# Reshaping a minibinder for a phosphotyrosine phosphatase domain protein

The starting design is a helical minibinder of 67 residues, lying against a largely helical surface of its target, a phosphotyrosine protein phosphatase I domain-containing protein from Flavobacteriales. All structures and binding outcomes here are computed, not measured in the laboratory.

Target sequence: MKKILILCTGNSCRSQMADGILKENLPNSFLIKSAGTKPEPVNKYAIKAMNLININISKNESNHINDFDSIIFDYVITVCDNALEICPVFNNAIKHIHKSFRDPAKFKGNLKDTLNFYSEIRDEISLLLIKLIKEDILKEESC

Starting design: SYEKAKAKLKELEEKYKGKGGDILVYVLEEDDLAEIIEAMIKDPKLSDERREILKEALEYVKEELAQ

Predicted complex (target, then binder):
């Protein structure tokens, strides 16, 4: 069973959207977890943006990275620059993958522009993760 | 009125229960119903099922606000 951990500081926006995308695109045999160093509730605009593409993250929990100290992950995916600074935590990971995405929670704008920005970041994450799944994660699983 | 528009959207949510109507829960969380629906419709990844629900909802909102 392959184990994937997605990390971001708050585990409320980017890592939660990544968690949903991975769960929709990987077999149920994968263990997929997300966490942060300062967990915050799942962001309402992240929930809305994911619902628009039929992915429900509204019941996801925001976890602290220490909740998974006993688990050895095959892949650790960091999605923000702050998560990269927790490098020593990755000593147990077989493979570490990093791609920083803009923080949608820092966006200042009206309702329409805010939702559009969350959806834009969702699509950027989706494009990267779908490529990673096909070219790396599932490539190692197929013969 | 907004109260009549909200009531109509709650009816639509029930009409499409299990068929994508849950998107209207998230519309009803916002104060500006037309603004959020128009933003959601612009999403190029929006499913055809949800797009049709949102179009129907937007028509009701516009009708109630015009009265």
């Amino acid at each position: 069973m392959k184990k994937i951990l997605i990390l971001c500081t708050g585990n409320s926006c980017r890592s939660q959207m990544a968690d949903g995308i991975l769960k929709e695109n990987l077999p149920n045999s994968f263990l997929i977890k997300s966490a942060g160093t300062k967990p915050e509730p799942v962001n309402k605009y992240a929930i809305k943006a994911m619902n628009l593409i039929n992915i429900n993250i509204s019941k996801n929990e925001s976890n602290h990275i220490n909740d998974f100290d006993s688990i050895i992950f095959d892949y650790v995916i960091t999605v923000c620059d702050n998560a990269l600074e927790i490098c020593p935590v990755f000593n147990n990971a077989i493979k570490h993958i990093h791609k920083s995405f803009r923080d949608p929670a820092k966006f200042k704008g009206n309702l329409k522009d805010t939702l559009n920005f969350y959806s834009e970041i969702r699509d950027e994450i989706s494009l990267l993760l779908i490529k990673l799944i096909k070219e790396d994660i599932l490539k190692e699983e197929s013969c | 009125s907004y109260e009549k528009a909200k009531a109509k959207l709650k009816e639509l949510e029930e009409k499409y229960k299990g068929k994508g109507g849950d998107i209207l829960v998230y519309v009803l969380e916002e104060d500006d119903l037309a603004e959020i629906i128009e933003a959601m419709i612009k999403d190029p990844k929006l499913s055809d099922e949800r797009r049709e629900i949102l179009k129907e909802a937007l028509e009701y909102v516009k009708e109630e606000l015009a009265q």

From binder helix 2 and the following loop, E29 and E30 form salt bridges with target K48, and E30 also reaches target K44. Binder I23, M40 and L46 gather around target L52, while helix 3 rests against target L111 and K112. Binder D43 pairs with target R122, and binder R50 hydrogen-bonds to target N51 and N54.

All mutations are in the binder. Each mutant is built on and compared with the baseline, the best design so far.

## 1. D22M/E30A

The modelled interaction gets much weaker. In the baseline, helix 2 residue D22 hydrogen-bonds to target N51, and loop residue E30 pairs with target K44 and K48. Methionine and alanine are poor substitutes for these polar groups. The mutant has no reliable placement on the target, and either loss could be responsible.

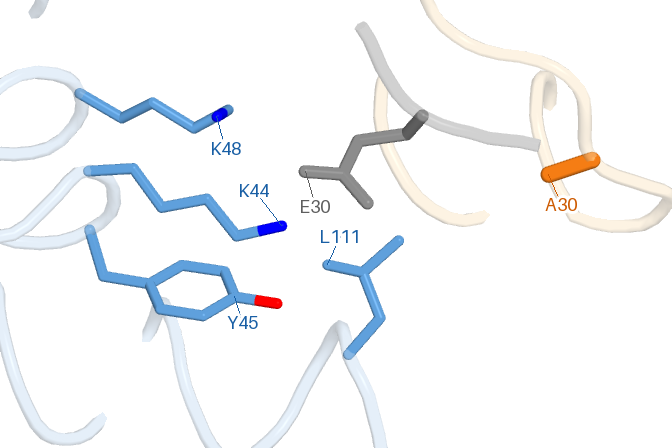
E30A, laid onto the baseline's pose, with the old side chain gray, the new one orange and target K44, Y45, K48 and L111 blue. Throughout, dashed lines are the polar contacts of just the one model drawn; the text follows the consensus of the predictions, so the two can differ.

## 2. E35D/R50Q

This mutant is predicted to bind far worse. Aspartate shortens the helix 3 side chain that lies against target L111 and K112. In helix 4, glutamine lacks the charge and length of the arginine that bonds to target N51 and N54. Lost reach is a plausible cause, although the new pose is too uncertain to confirm it.

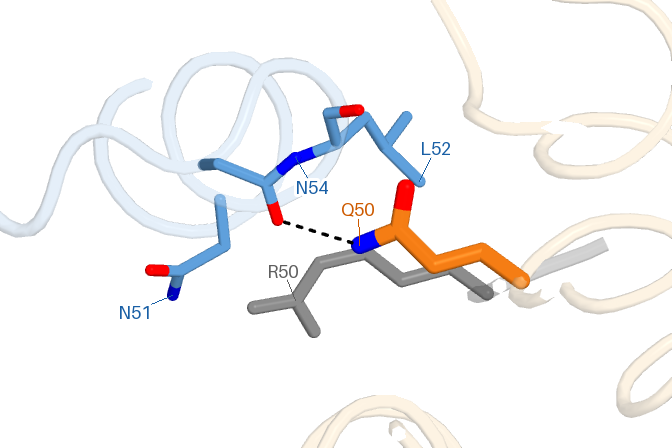
R50Q beside target N51, L52 and N54.

## 3. E29M/E30A

The calculation strongly disfavors this pair and settles on no clear pose. Both glutamates, at the end of helix 2, pair with target K48 in the baseline. Removing them probably leaves this positive patch without a complementary charge.

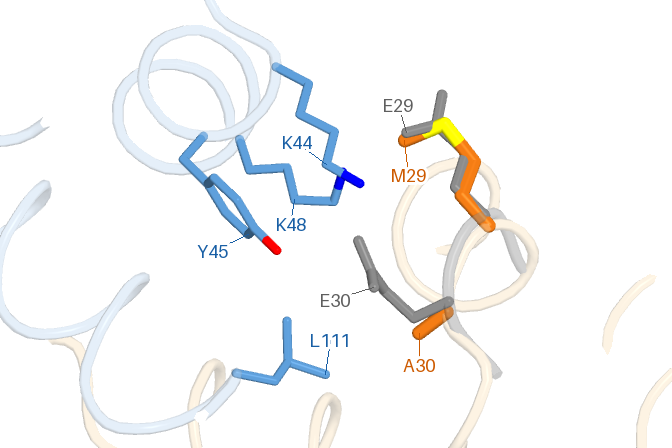
E29M/E30A, laid onto the baseline's pose, near target K44, Y45, K48 and L111.

## 4. E30Y/R50Q

The mutant underperforms badly in silico, and its position is uncertain. Tyrosine offers packing surface but cannot replace the salt bridges to target K44 and K48. Glutamine again alters the donor serving target N51 and N54, so the two effects cannot be separated.

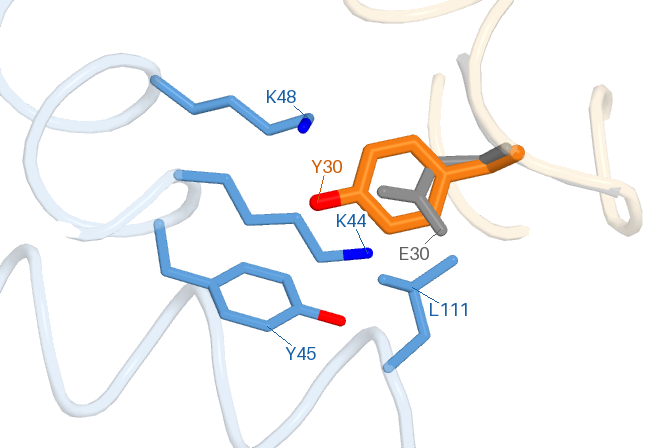
E30Y, laid onto the baseline's pose, near target K44, Y45, K48 and L111.

## 5. E30D/I36N

Predicted binding falls sharply, leaving no dependable pose. Aspartate keeps the negative charge but may fall short of the target lysines. Asparagine puts a polar amide where helix 3 meets target L111 through a nonpolar isoleucine. Either mismatch could matter.

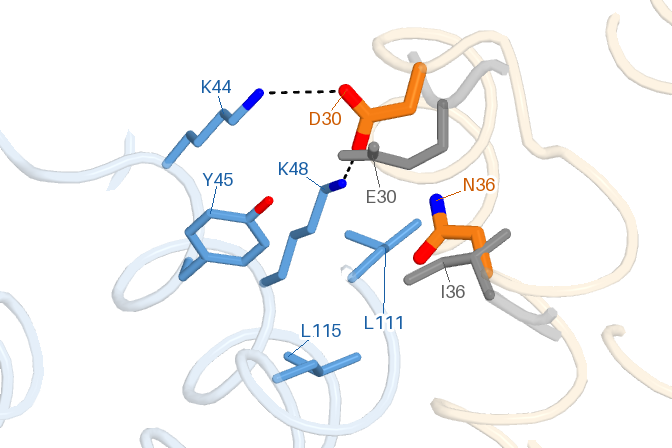
E30D/I36N with target K44, Y45, K48, L111 and L115.

## 6. A39D

This single mutation makes the modelled interaction far weaker. The helix 3 alanine sits against target K112, so an acid might seem a good match, yet the mutant cannot be placed reliably. The site is probably too tight or too sheltered from water for a carboxylate, despite the nearby positive charge.

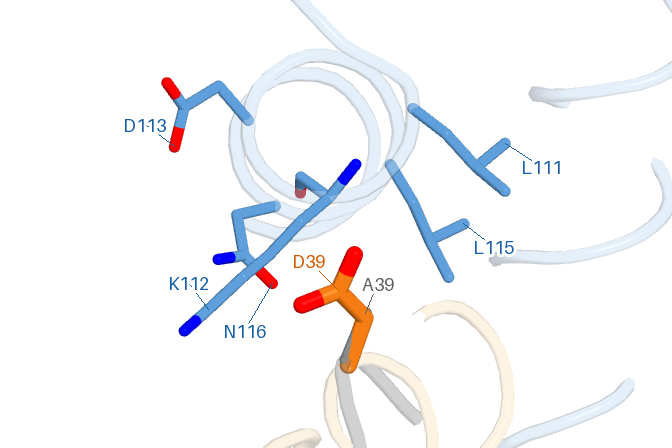
A39D, laid onto the baseline's pose, among target L111, K112, D113, L115 and N116.

## 7. I23N/M40A

The pair is heavily disfavored by the calculation. Binder I23 in helix 2 and M40 in helix 3 both cover target L52. Making one polar and truncating the other probably dismantles the hydrophobic cradle around that leucine, and no convincing pose remains.

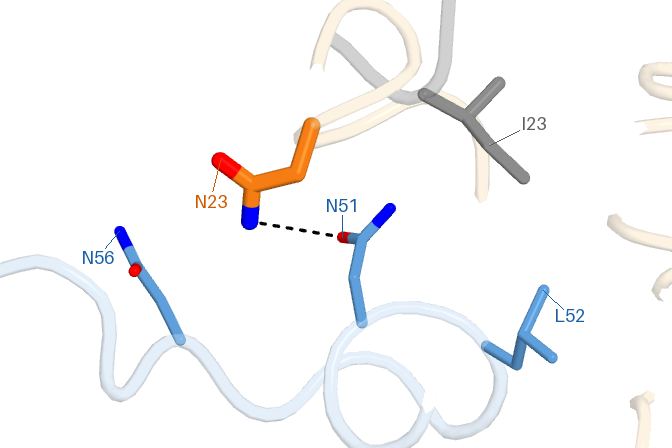
I23N near target N51, L52 and N56.

## 8. L46I

This mutant is predicted to bind better. Like leucine, isoleucine at this loop position contacts target L52, and the differences appear elsewhere. Binder S47 gains a backbone-to-backbone hydrogen bond with target L52, binder D43 bonds to target S119, and binder I23 meets target N51. Binder K42 stops resting on target K112.

Branching closer to the backbone may settle the loop into a better fit. L46I joins the baseline.

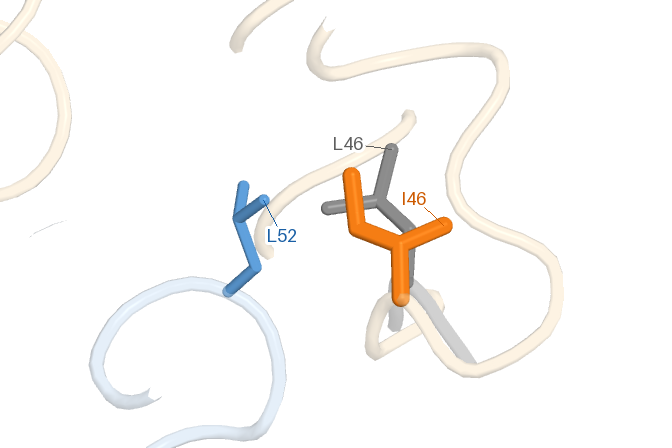
L46I beside target L52.

## 9. E30W/M40I

The modelled interaction weakens greatly, and the pose becomes uncertain. Tryptophan replaces the acid facing target K44 and K48 with a bulky neutral ring. Isoleucine may also lack the flexible reach that lets methionine touch target K48 and L52.

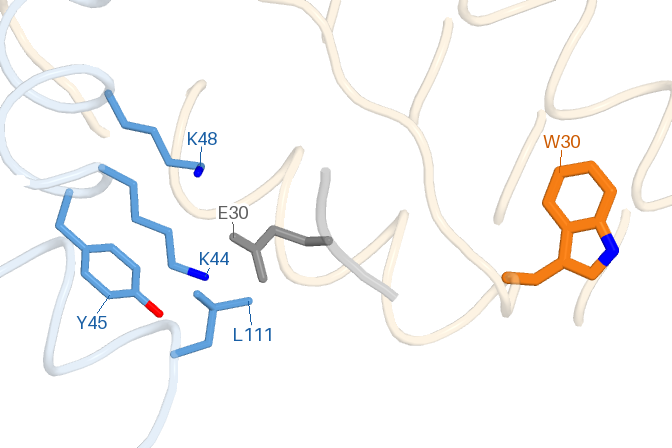
E30W, laid onto the baseline's pose, near target K44, Y45, K48 and L111.

## 10. K45F

In silico, this mutant underperforms by a wide margin. Phenylalanine still lies against target D123, as the loop lysine does, but brings no positive charge to that acid. Although binder R50 gains packing against target N51, binder E30 loses its salt bridge to target K44. Binder M40 also leaves target K48, and binder S47 loses a hydrogen bond to the backbone of target L52. These scattered losses suggest that the loop influences how the whole binder sits.

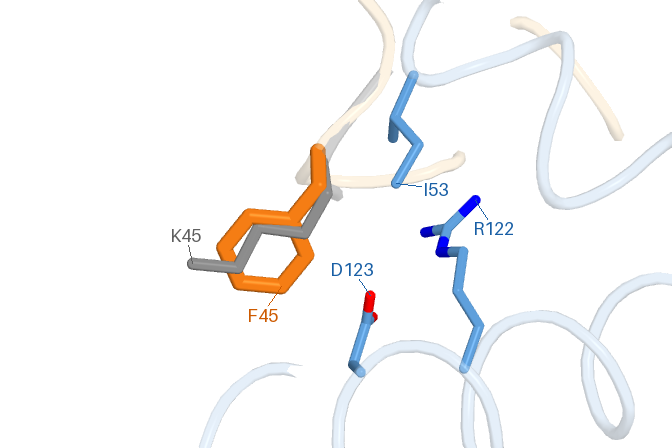
K45F with target I53, R122 and D123.

## 11. I23D/R50Q

Binding is predicted to be much worse, with no well-defined pose. Aspartate introduces a charge where isoleucine touches target N51 and the nonpolar L52, probably at a cost in lost hydration. Glutamine may additionally disrupt the bonds to target N51 and N54.

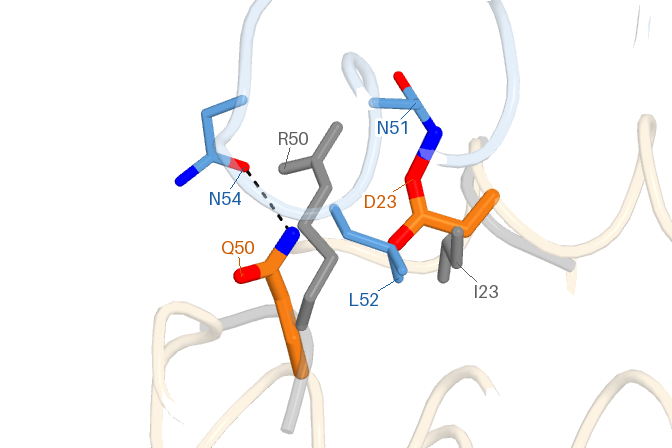
I23D/R50Q near target N51, L52 and N54.

## 12. Y2R

The modelled interaction is essentially unchanged. Neither tyrosine nor arginine at this helix 1 position makes lasting contact with the target, which fits the neutral result. The baseline keeps tyrosine.

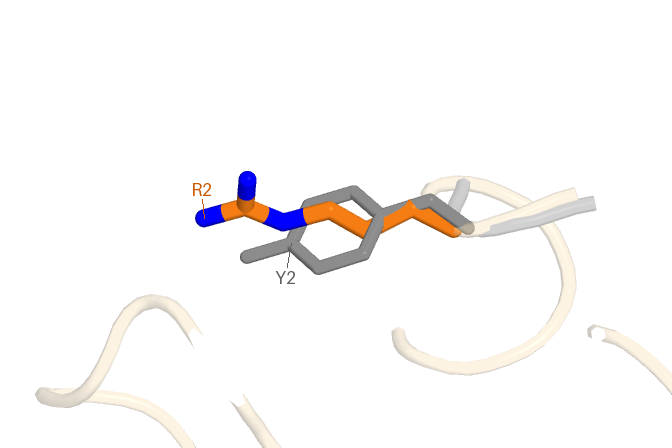
Y2R, with no target residue close enough to be drawn.

## 13. I23W/E30W

The calculation strongly disfavors the two tryptophans and yields no trustworthy pose. The ring at binder position 23 may crowd target N51 and L52, where isoleucine fits. The ring at position 30 removes the charge that pairs with target K44 and K48.

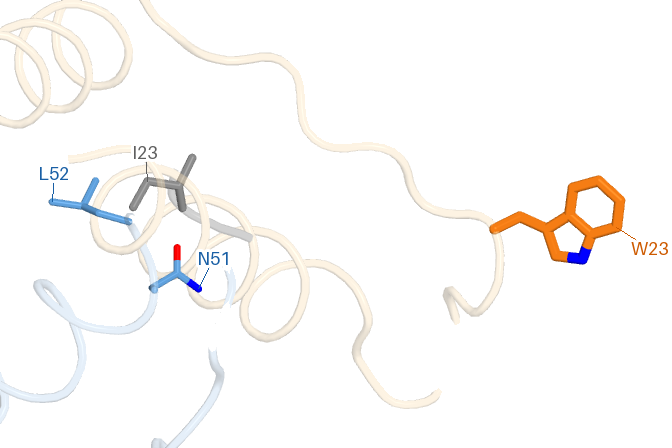
I23W, laid onto the baseline's pose, beside target N51 and L52.

## 14. K42E/R50K

This mutant outperforms the baseline in silico. In helix 3, K42 places a positive charge near target K112, and glutamate turns that likely repulsion into a salt bridge. Lysine at binder position 50 preserves the hydrogen bonds to target N51 and N54. Binder E35 gains a bond to the backbone of target L111, while binder S47 trades a bond to the backbone of target L52 for one to target N54.

Charge reversal is an appealing explanation, but neither mutation is tested alone. Both are carried forward alongside L46I.

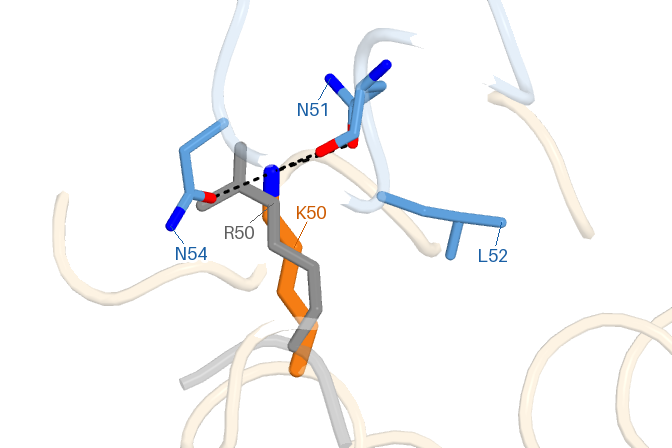
R50K beside target N51, L52 and N54.

## 15. D43S/K50Y

Predicted binding drops steeply, and the binder's placement is unresolved. Loop residue D43 touches target L52, bonds to target S119 and pairs with target R122, a salt bridge that serine cannot make. Tyrosine's rigid ring may also fail to reproduce lysine's bonds to target N51 and N54.

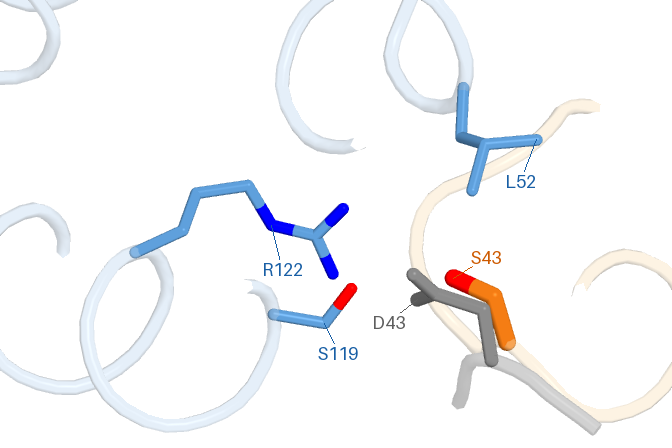
D43S, laid onto the baseline's pose, near target L52, S119 and R122.

## 16. I23V/A39G

The modelled interaction gets stronger. Both residues nevertheless make less direct contact than their predecessors: valine only brushes target N51 and L52, and glycine grazes target K112, L115 and N116. Meanwhile, binder E42 settles against target K112 and gains a hydrogen bond to target N116, while binder S47 loses its bond to target N54.

Smaller side chains may let helix 3 sit closer, though their separate contributions are unknown. Both mutations enter the baseline.

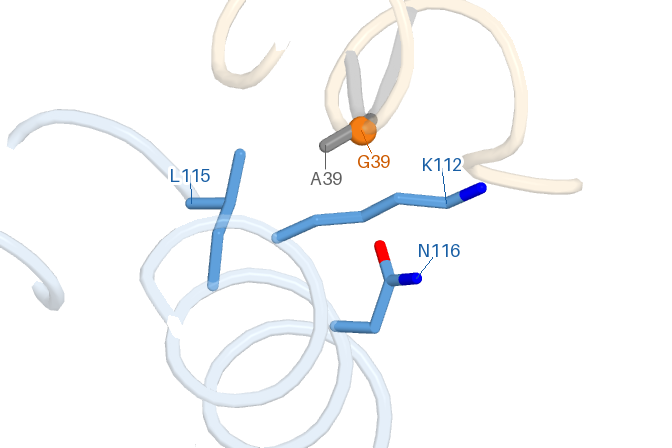
A39G with target K112, L115 and N116.

## 17. V23F/E35R

This pair is predicted to bind far worse and has no dependable pose. Phenylalanine adds bulk beside target N51 and L52, where room may be limited. Binder E35 now accepts hydrogen bonds from the backbone of target L111 and K112. Arginine cannot take that role, and it brings positive charge toward the target lysine.

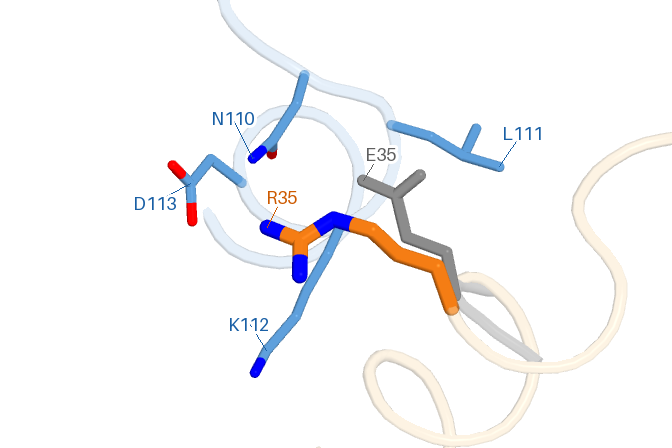
E35R, laid onto the baseline's pose, near target N110, L111, K112 and D113.

## 18. K50L

The mutant underperforms in silico. Leucine cannot make lysine's hydrogen bonds to target N51 and N54, and it only skims target L52. Binder S47 also loses its backbone-to-backbone bond with target L52. This isolated change suggests that a polar donor here helps hold the neighboring loop in place. The baseline keeps lysine.

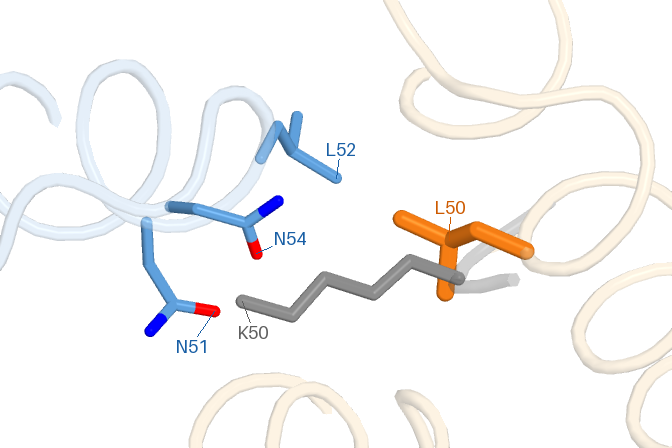
K50L beside target N51, L52 and N54.

## The final design

The best design is mutant 16, which carries I23V/A39G/K42E/L46I/R50K and is predicted to bind far better than the starting design.

Final sequence: SYEKAKAKLKELEEKYKGKGGDVLVYVLEEDDLAEIIEGMIEDPKISDEKREILKEALEYVKEELAQ

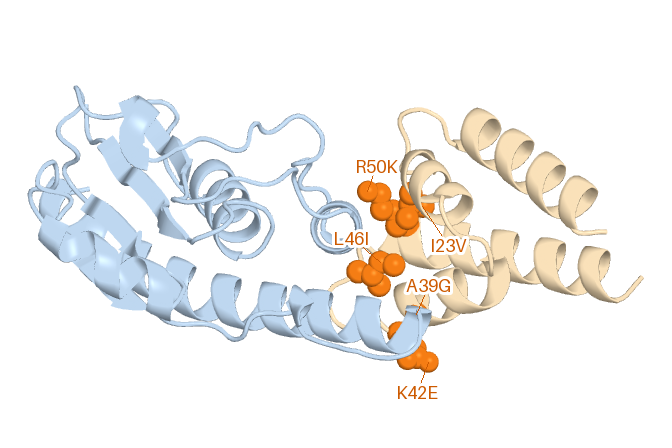
The final complex, with the target pale blue, the binder pale orange and the side chains changed by I23V/A39G/K42E/L46I/R50K as orange spheres.

## What this target wants from a binder

The predictions favor a nonpolar center bordered by well-placed acids. Binder M40 and I46 cover target L52, binder I36 meets target L111 and L115, and binder Y26 lies across target I47, K48 and N51. Around them, binder E29 and E30 face the target K44 and K48 patch, binder E42 pairs with target K112, and binder D43 pairs with target R122. Binder E35 accepts hydrogen bonds from the target backbone. Support for these acids comes from contacts and paired mutations, so their individual importance remains uncertain.

The calculations also favor a long hydrogen-bond donor such as lysine at binder position 50, a very small residue at 39 and a modest aliphatic one at 23. In the binder loop, they prefer isoleucine to leucine at 46, with the backbone of S47 bonded to target L52.

They disfavor aspartate at binder position 39, phenylalanine at 45 and leucine at 50, each tested alone. Every pair that replaces binder E30, or puts a polar or aromatic residue at position 23, is also predicted to bind far worse.